User: How can an antibody grip a site where positively charged loop residues, which favor water, lie beside nonpolar ones? The target is a NUMOD1 domain-containing protein from Carnobacterium viridans.

Target: MKSETEMKMIKRKRSKEVTVRNKFTGEEKVFNTVGEASEFLGCSRVHLSGIISGKRKNRTEYIFSTD

Starting antibody Fv: VH: QVQLVQSGAEVKKPGSSVKVSCKASGGTDDSSAISWVRQAPGQGLEWMGWIDSDFRLTNYAQKFQGRVIITADESSNTAYMELNSLKSEDTAVYYCAKEGLLTDQNDPDSQFEVIAIWGQGTMVTVSS VL: DIVLTQTPLSLPVSLGDQASISCRSSQSLVDSNGNTDLHWYLQKPGQSPKLLIYKASNRASGVPDRFSGSGSGTDFTLKISRVEAEDLGVYFCSQDLNLRQETFGAGTKLELK

Co-folded model of the target and the binder:
């Protein structure tokens, strides 16, 4: 059974998780990596990474967040 | 350097449609979005909409909703703007424009996405 | 819609003058990242618009340092410290804070007296 400290460390190692939330419906989906999120959306990984970092415009109906 | 080359001038009758092409060439793909902006003779710039081909999204200015169709053909790096039910007030130069990634001068490690590259424009004249 | 009001609509100058062009927004143009989504374009006679200033105060590549942009929230100014003949044309401000309805100001024509 994992301790609370070990669970916090596991969460920190998953810092590249991407939450994709539809801003109109509120539905969320969590992906382990930006690459997996971009595959689901059918878009360029580099483009999605740019949106998440704030370098590029978010023209989608989604809100993206990372841990 | 990305360049945008548009199709040639057109003369149209009221009630018809026009389709203007915009071919991108000569650069790395910094952005997947193409915007369309028009300018009536002696008038200002009027935003019509954009297409983001990477996300397969379009958005149209409310004024043109239902009359404008913006599309892209990724295999030819060409975007199109079709305007239906033409009226004399649609007489204008139609521009395509592409976003660029530009440096934040206050933080050189950061960039901004802004419309930076414009086509040469396509004159569309609507007259009876 | 975000309305951008430019003043003056026509600005007659002599070469060497300082010029000042105003753009006022109907609402704040500060985005969620803290950046200001206000840009300036110059359209010289017979040409396509060209980006001059982005995010209120950043000069685009190749733009001389006699051009400067400033402003806060809703009030923005473009200044030219010494007008040259190549600066004549129409100046537009624009906003892309609202990606669903981008807008331009009506333009300011910089012309010789």
């Amino acid at each position: 059974m994992k301790s609370e400290t070990e669970m916090k460390m596991i969460k920190r190692k998953r810092s590249k998780e991407v939450t994709v939330r539809n801003k109109f419906t509120g539905e969320e989906k969590v992906f382990n990596t930006v690459g997996e999120a971009s595959e689901f959306l059918g878009c360029s990984r580099v483009h999605l990474s740019g949106i998440i970092s704030g370098k590029r415009k978010n023209r989608t109906e989604y809100i993206f967040s990372t841990d | 350097q990305v360049q945008l080359v548009q199709s040639g001038a057109e003369v149209k009758k009221p009630g018809s449609s026009v389709k203007v092409s915009c071919k991108a060439s000569g650069g790395t793909d910094d952005s997947s979005a193409i915007s369309w902006v028009r300018q009536a003779p002696g008038q200002g710039l009027e935003w019509m909409g954009w297409i983001d081909s990477d996300f397969r999204l379009t958005n149209y200015a409310q004024k043109f909703q239902g009359r404008v169709i913006i599309t892209a053909d990724e295999s030819s790096n060409t975007a199109y703007m079709e305007l239906n039910s033409l009226k004399s007030e649609d007489t204008a130069v139609y521009y395509c424009a592409k976003e660029g990634l530009l440096t934040d001068q206050n933080d050189p490690d950061s960039q901004f996405e802004v419309i930076a590259i414009w086509g040469q424009g396509t004159m569309v004249t609507v007259s009876s | 819609d975000i309305v951008l009001t430019q003043t003056p609509l026509s600005l007659p100058v002599s070469l060497g003058d300082q010029a000042s062009i105003s753009c006022r927004s109907s609402q704040s143009l500060v985005d969620s990242n803290g950046n200001t989504d206000l840009h300036w374009y110059l359209q010289k006679p017979g040409q396509s618009p060209k980006l001059l200033i982005y995010k209120a105060s950043n000069r685009a590549s190749g733009v001389p340092d006699r051009f400067s942009g400033s402003g806060s929230g809703t009030d923005f100014t473009l200044k030219i410290s010494r007008v040259e003949a190549e600066d004549l044309g129409v100046y537009f401000c624009s906003q892309d804070l609202n990606l669903r309805q981008e807008t331009f100001g009506a333009g300011t024509k910089l012309e010789l007296k």

Expert: It must compensate for the water that charges lose on burial while fitting the nonpolar surface. Here the heavy chain's CDR-H2 loop meets target Cys43, His47, Ile51 and Thr60, while CDR-H3 faces target Arg56, Lys57 and Arg59. Numbering is sequential along each chain. All structures and binding outcomes are computed, not measured.

User: Up, down or flat: how does tyrosine in place of heavy Phe55 affect binding?

Expert: Sharply down, by prediction. Both rings lie against target Cys43, His47, Ile51 and Thr60, but neighboring hydrogen bonds to the target backbone at Gly42 and Ser44 disappear. The added hydroxyl probably suits this largely nonpolar patch poorly.

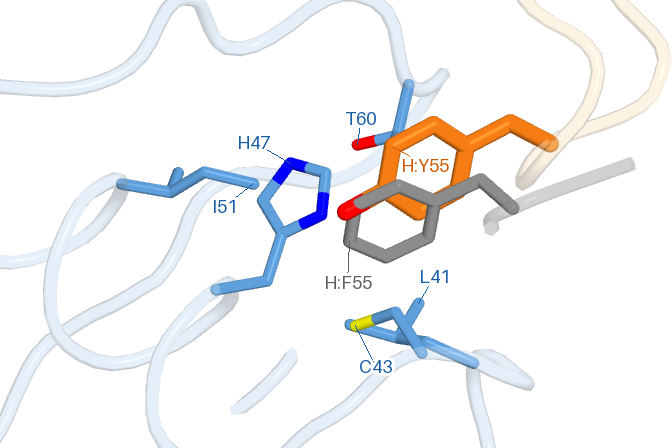
Tyrosine (orange) in place of heavy Phe55 (gray), with target Cys43, His47, Ile51 and Thr60 (blue). Here and below, any dashes link polar atoms that lie close in one sampled model; the description keeps to bonds found in a majority of the models.

User: Should leucine in place of heavy Phe55 leave binding intact, or change it?

Expert: Predicted binding stays intact. Leucine covers the same four target residues, suggesting that nonpolar bulk matters more than aromaticity. The parent sequence, the best so far, keeps phenylalanine.

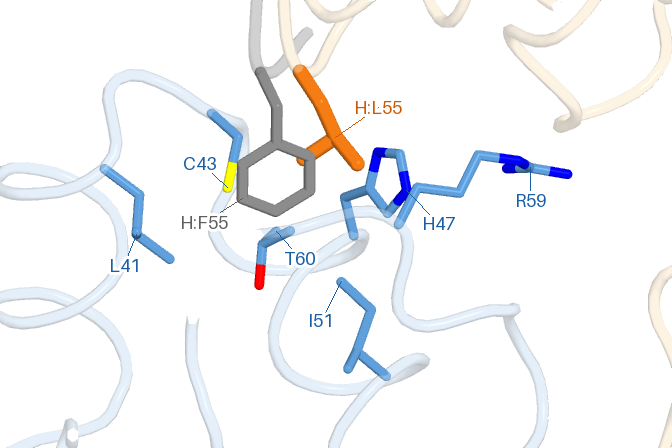
Leucine in place of heavy Phe55, with target Cys43, His47, Ile51 and Thr60.

User: Does leucine in place of heavy Arg56 improve affinity?

Expert: No, predicted affinity drops. Arginine hydrogen-bonds to the backbone of target Leu41 and Gly42. Leucine's side chain cannot, and finds no lasting contact, which likely explains the loss.

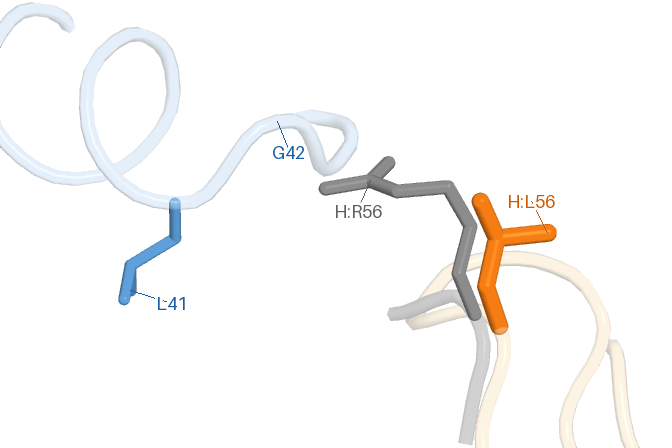
Leucine in place of heavy Arg56, with target Leu41 and Gly42.

User: Up, down or flat for leucine in place of heavy Ile115?

Expert: Up, as modelled, so it joins the parent sequence. Isoleucine has no stable contact, whereas leucine grazes target Lys57. Heavy Gln111 gains a hydrogen bond to target Lys55, though heavy Glu113 loses its salt bridge to target Arg59. The benefit may be indirect, through loop shape.

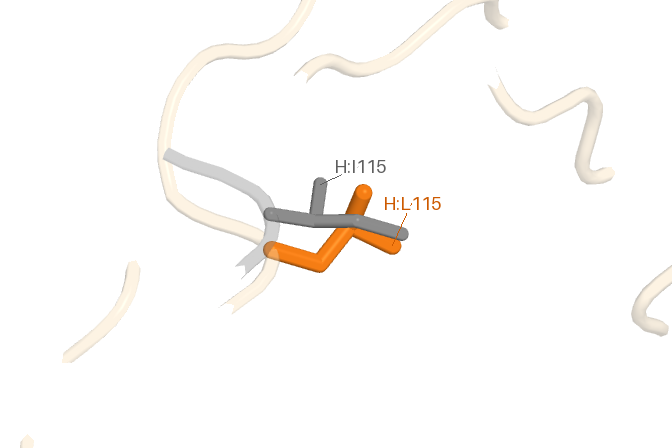
Leucine in place of heavy Ile115, with no target residue near enough to draw.

User: Does asparagine in place of heavy Asp54 change binding?

Expert: Yes, predicted binding worsens. Aspartate nestles against target Cys43, Ser44 and His47, hydrogen-bonding to the serine's backbone and the histidine. Asparagine only brushes target Gly42 and His47, and heavy Arg56 loses its hydrogen bonds too. With size nearly unchanged, the carboxylate seems to be what matters.

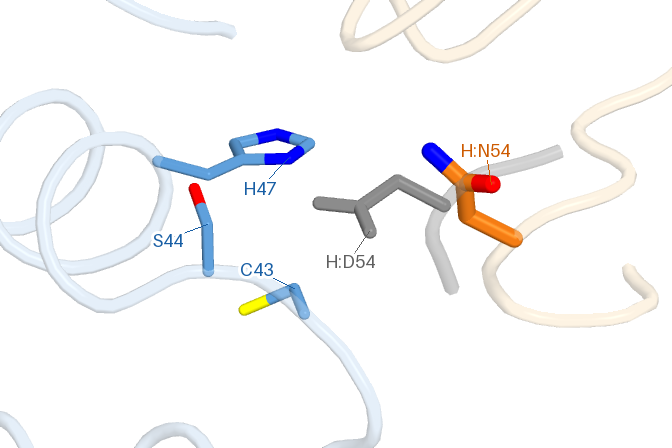
Asparagine in place of heavy Asp54, with target Cys43, Ser44 and His47.

User: Is affinity better with asparagine in place of heavy Leu101?

Expert: No, computed affinity falls. Leucine skims target Lys55 and Arg56; asparagine holds neither, and the bond from heavy Gln111 to target Lys55 goes. Even slight nonpolar contact may steady this loop.

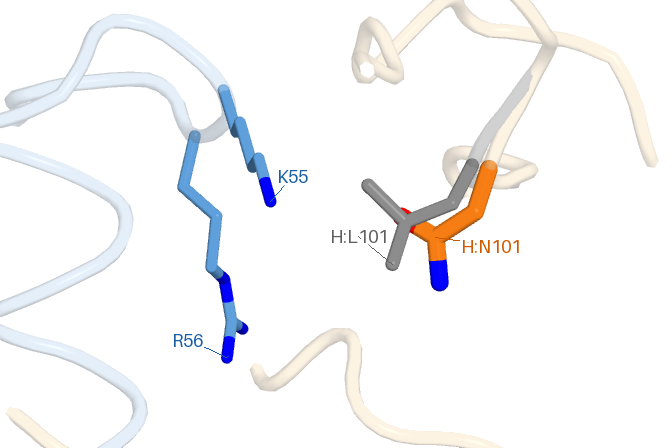
Asparagine in place of heavy Leu101, with target Lys55 and Arg56.

User: Which way does binding go with tryptophan in place of heavy Asp52?

Expert: Far down, in the prediction. Tryptophan trades a salt bridge with target Arg59 for packing against target His47, Ile51, Arg59 and Thr60. Its bulk apparently displaces its neighbors: heavy Asp54 leaves target Ser44, and heavy Phe55 leaves target His47.

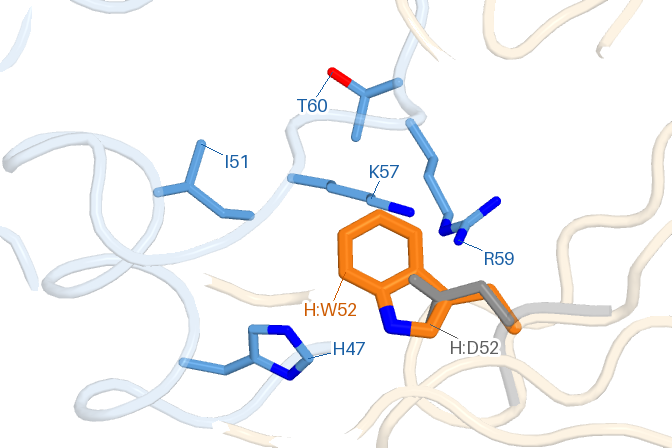
Tryptophan in place of heavy Asp52, with target His47, Ile51, Arg59 and Thr60.

User: Should I expect asparagine in place of heavy Leu57 to leave binding intact?

Expert: Expect a change for the worse. Leucine rests on target Thr60, while asparagine hydrogen-bonds to the backbone of target Arg59. Heavy Asp54 also loses target Cys43 and Ser44, so the new bond seems poor compensation.

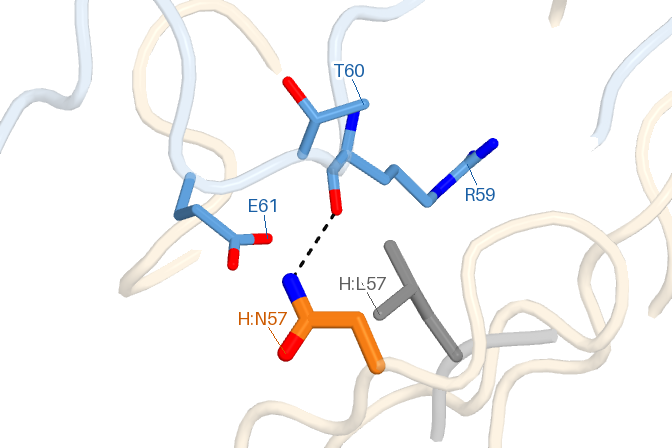
Asparagine in place of heavy Leu57, with target Arg59, Thr60 and Glu61.

User: Does affinity improve with threonine in place of heavy Phe55 and aspartate in place of light Asn33?

Expert: No, predicted affinity drops steeply. Small, polar threonine retains only a glancing contact with target Cys43, while light position 33 grazes target Gly54 before and after. Lost packing is the likelier cause, but this variant cannot separate the edits.

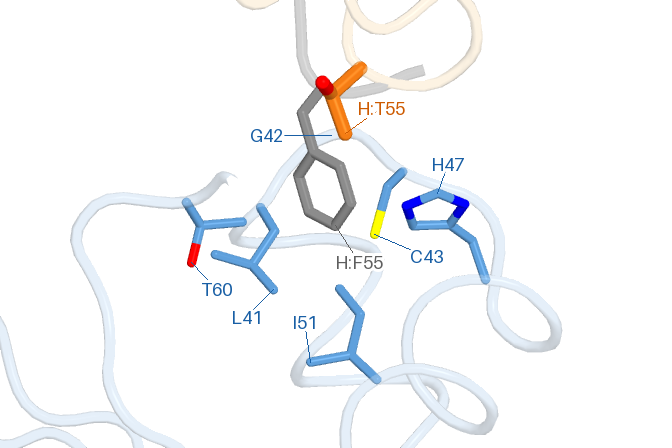
Threonine in place of heavy Phe55, with target Cys43, His47, Ile51 and Thr60.

User: Up, down or flat for glutamine in place of heavy Asp30 with glutamate in place of heavy Arg56?

Expert: Down, as computed. Heavy position 30 loses a backbone hydrogen bond to target Arg56, and glutamate cannot donate arginine's bonds to the backbone of target Leu41 and Gly42. Either edit could contribute.

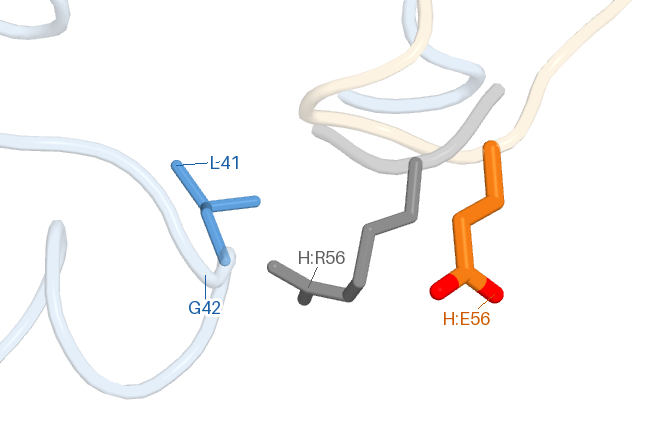
Glutamate in place of heavy Arg56, with target Leu41 and Gly42.

User: Does binding change with aspartate in place of heavy Ser31 and isoleucine in place of heavy Ala33?

Expert: Predicted binding improves, and both enter the parent sequence. Aspartate turns serine's faint contact with target Arg56 into a salt bridge, while isoleucine offers target Arg59 more nonpolar surface than alanine. That arginine also swaps a salt bridge with heavy Asp52 for one with heavy Glu113. Neither edit can take sole credit.

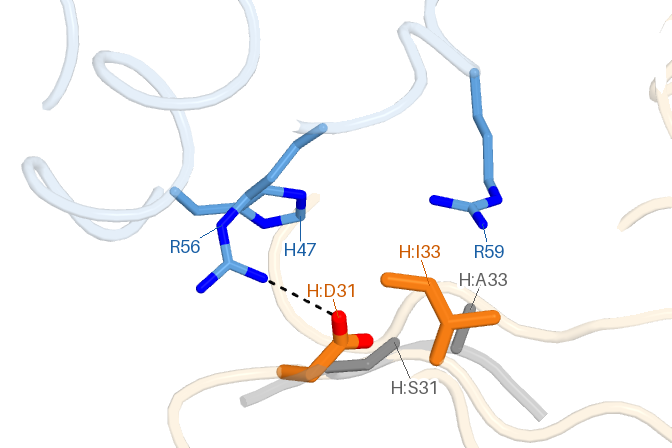
Aspartate in place of heavy Ser31 and isoleucine in place of heavy Ala33, with target His47, Arg56 and Arg59.

User: Do aspartate in place of heavy Glu113 and leucine in place of light Arg100 improve affinity?

Expert: No, modelled affinity drops. The shorter aspartate keeps the salt bridge to target Arg56 but loses the one to target Arg59. Leucine forfeits a hydrogen bond to the backbone of that same Arg59, so either edit may be responsible.

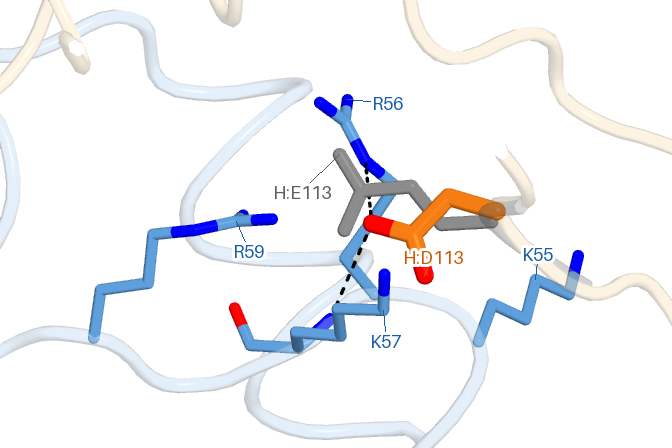
Aspartate in place of heavy Glu113, with target Lys55, Arg56, Lys57 and Arg59.

User: Up, down or flat for glycine in place of heavy Ile33?

Expert: Down, by prediction. Glycine hardly reaches target Arg59, which also loses its salt bridge to heavy Glu113. Isoleucine's packing may hold that arginine in position for pairing.

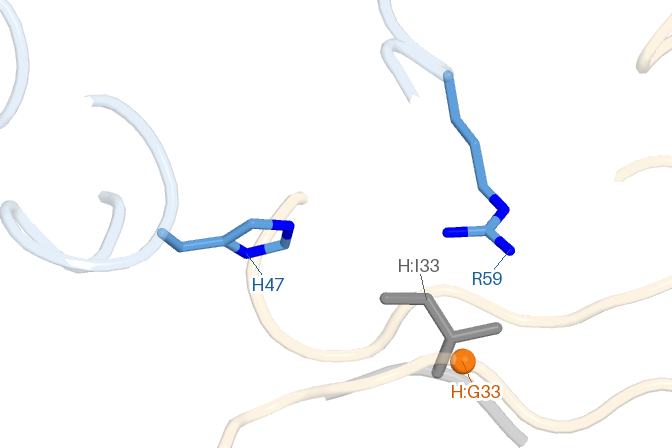
Glycine in place of heavy Ile33, with target His47 and Arg59.

User: Do proline in place of heavy Ser32 and aspartate in place of heavy Ser110 change binding?

Expert: Yes, for the better in the prediction, and the parent sequence takes both. Proline's ring sits against target His47, which serine only brushes in the preceding parent. Heavy position 110 has no persistent contact either way. Added packing or attraction toward the basic site could help, but neither is isolated.

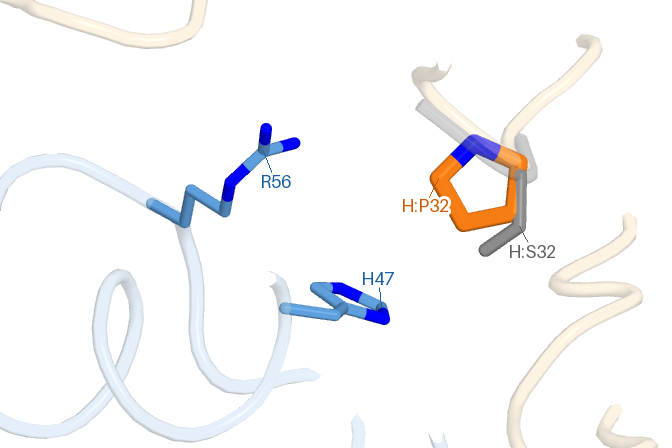
Proline in place of heavy Ser32, with target His47 and Arg56.

User: Is affinity higher with histidine in place of heavy Asp52 and tryptophan in place of heavy Phe112?

Expert: No, predicted affinity is far lower. Beforehand, the aspartate lightly contacts target His47 and Arg59, and the phenylalanine target Lys55. The variant cannot be placed reliably on the target, so contacts cannot explain the loss.

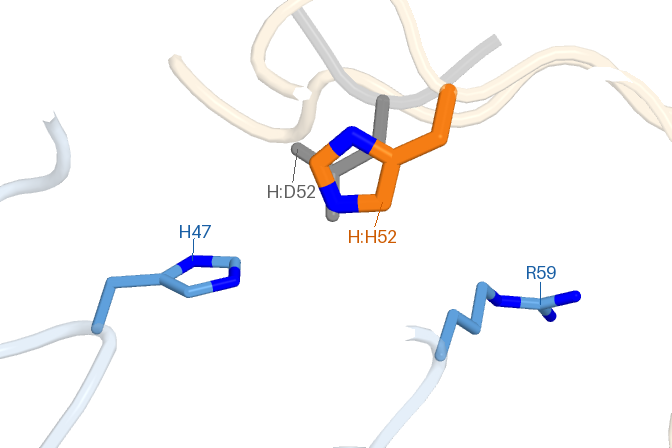
Histidine in place of heavy Asp52, with target His47 and Arg59.

User: Which way does glutamine in place of heavy Phe55 move binding?

Expert: Far down, as modelled. The parent's ring covers target Leu41, Cys43, His47, Ile51 and Thr60. Glutamine merely skirts that patch, and heavy Asp54 loses its hold on target Cys43 and Ser44. Polarity again seems unwelcome here.

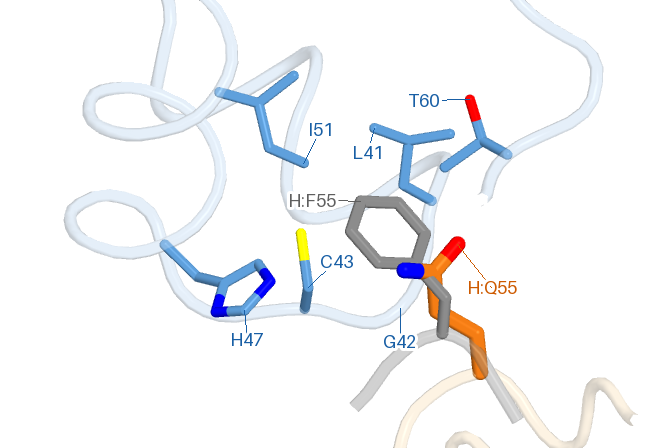
Glutamine in place of heavy Phe55, with target Leu41, Cys43, His47, Ile51 and Thr60.

User: Does phenylalanine in place of heavy Leu115 leave binding intact?

Expert: No, predicted binding weakens. Leucine's slight contact with target Lys57 vanishes, along with heavy Glu99's salt bridge to it and CDR-H3's hydrogen bonds to target Lys55. New bonds form elsewhere, but the larger ring may distort the loop.

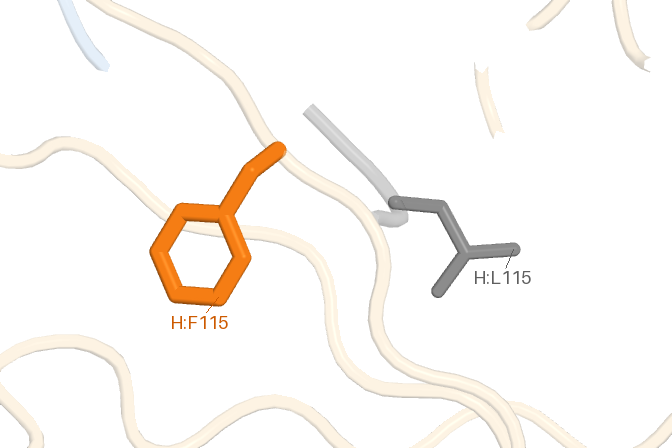
Phenylalanine in place of heavy Leu115, with the old binder overlaid on the new pose and no target residue near enough to draw.

User: Does threonine in place of heavy Val114 improve affinity?

Expert: No, computed affinity falls sharply. Valine grazes target Lys57; threonine does not, and heavy Gln111 and Glu113 lose their hydrogen bonds to target Lys55. Exchanging a methyl for a hydroxyl may unsettle the loop, though the contacts only partly explain so large a drop.

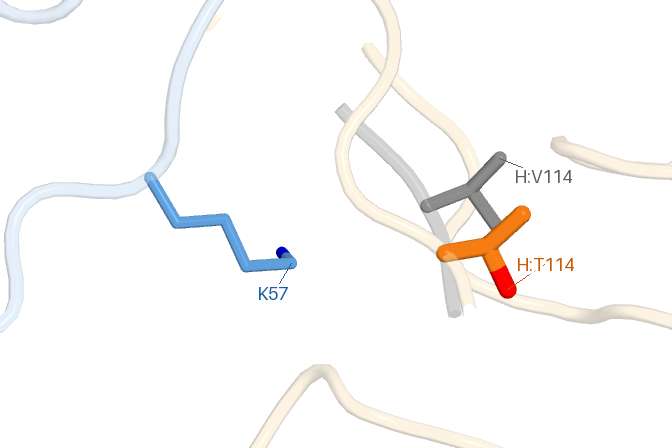
Threonine in place of heavy Val114, with target Lys57.

User: Which design is best overall?

Expert: The one whose heavy chain carries Asp31, Pro32, Ile33, Asp110 and Leu115. Its predicted binding is far better than the starting antibody's, and its interface is modelled with confidence.

Sequence: VH: QVQLVQSGAEVKKPGSSVKVSCKASGGTDDDPIISWVRQAPGQGLEWMGWIDSDFRLTNYAQKFQGRVIITADESSNTAYMELNSLKSEDTAVYYCAKEGLLTDQNDPDDQFEVLAIWGQGTMVTVSS VL: DIVLTQTPLSLPVSLGDQASISCRSSQSLVDSNGNTDLHWYLQKPGQSPKLLIYKASNRASGVPDRFSGSGSGTDFTLKISRVEAEDLGVYFCSQDLNLRQETFGAGTKLELK

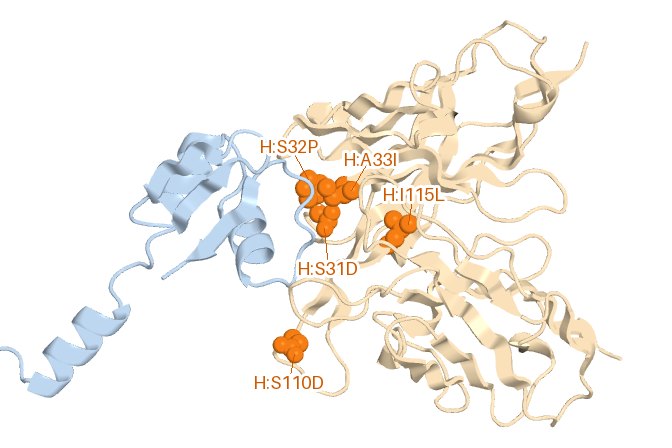
The whole final complex, with the target pale blue, the binder pale orange and the changed side chains as orange spheres.

User: What does this target want from a binder?

Expert: The predictions favor a sizeable nonpolar side chain, phenylalanine or leucine, at heavy 55, against the patch around target His47 and Ile51. Around it they favor heavy Asp54 and Arg56 for hydrogen bonds to the target backbone, and heavy Leu57 against target Thr60.

For the target's basic Arg56, Lys57 and Arg59, they favor carboxylates (heavy Asp31, Glu99 and Glu113, light Asp96) alongside nonpolar packing (heavy Ile33, Trp50 and Leu101, light Leu99), though not all are tested individually. Aliphatic side chains also suit heavy 114 and 115, despite little direct contact.

They argue against polar groups at heavy 55, 57, 101 and 114, bulky rings at heavy 52 and 115, removing the side chain at heavy 33, and neutralizing heavy 54 or 56.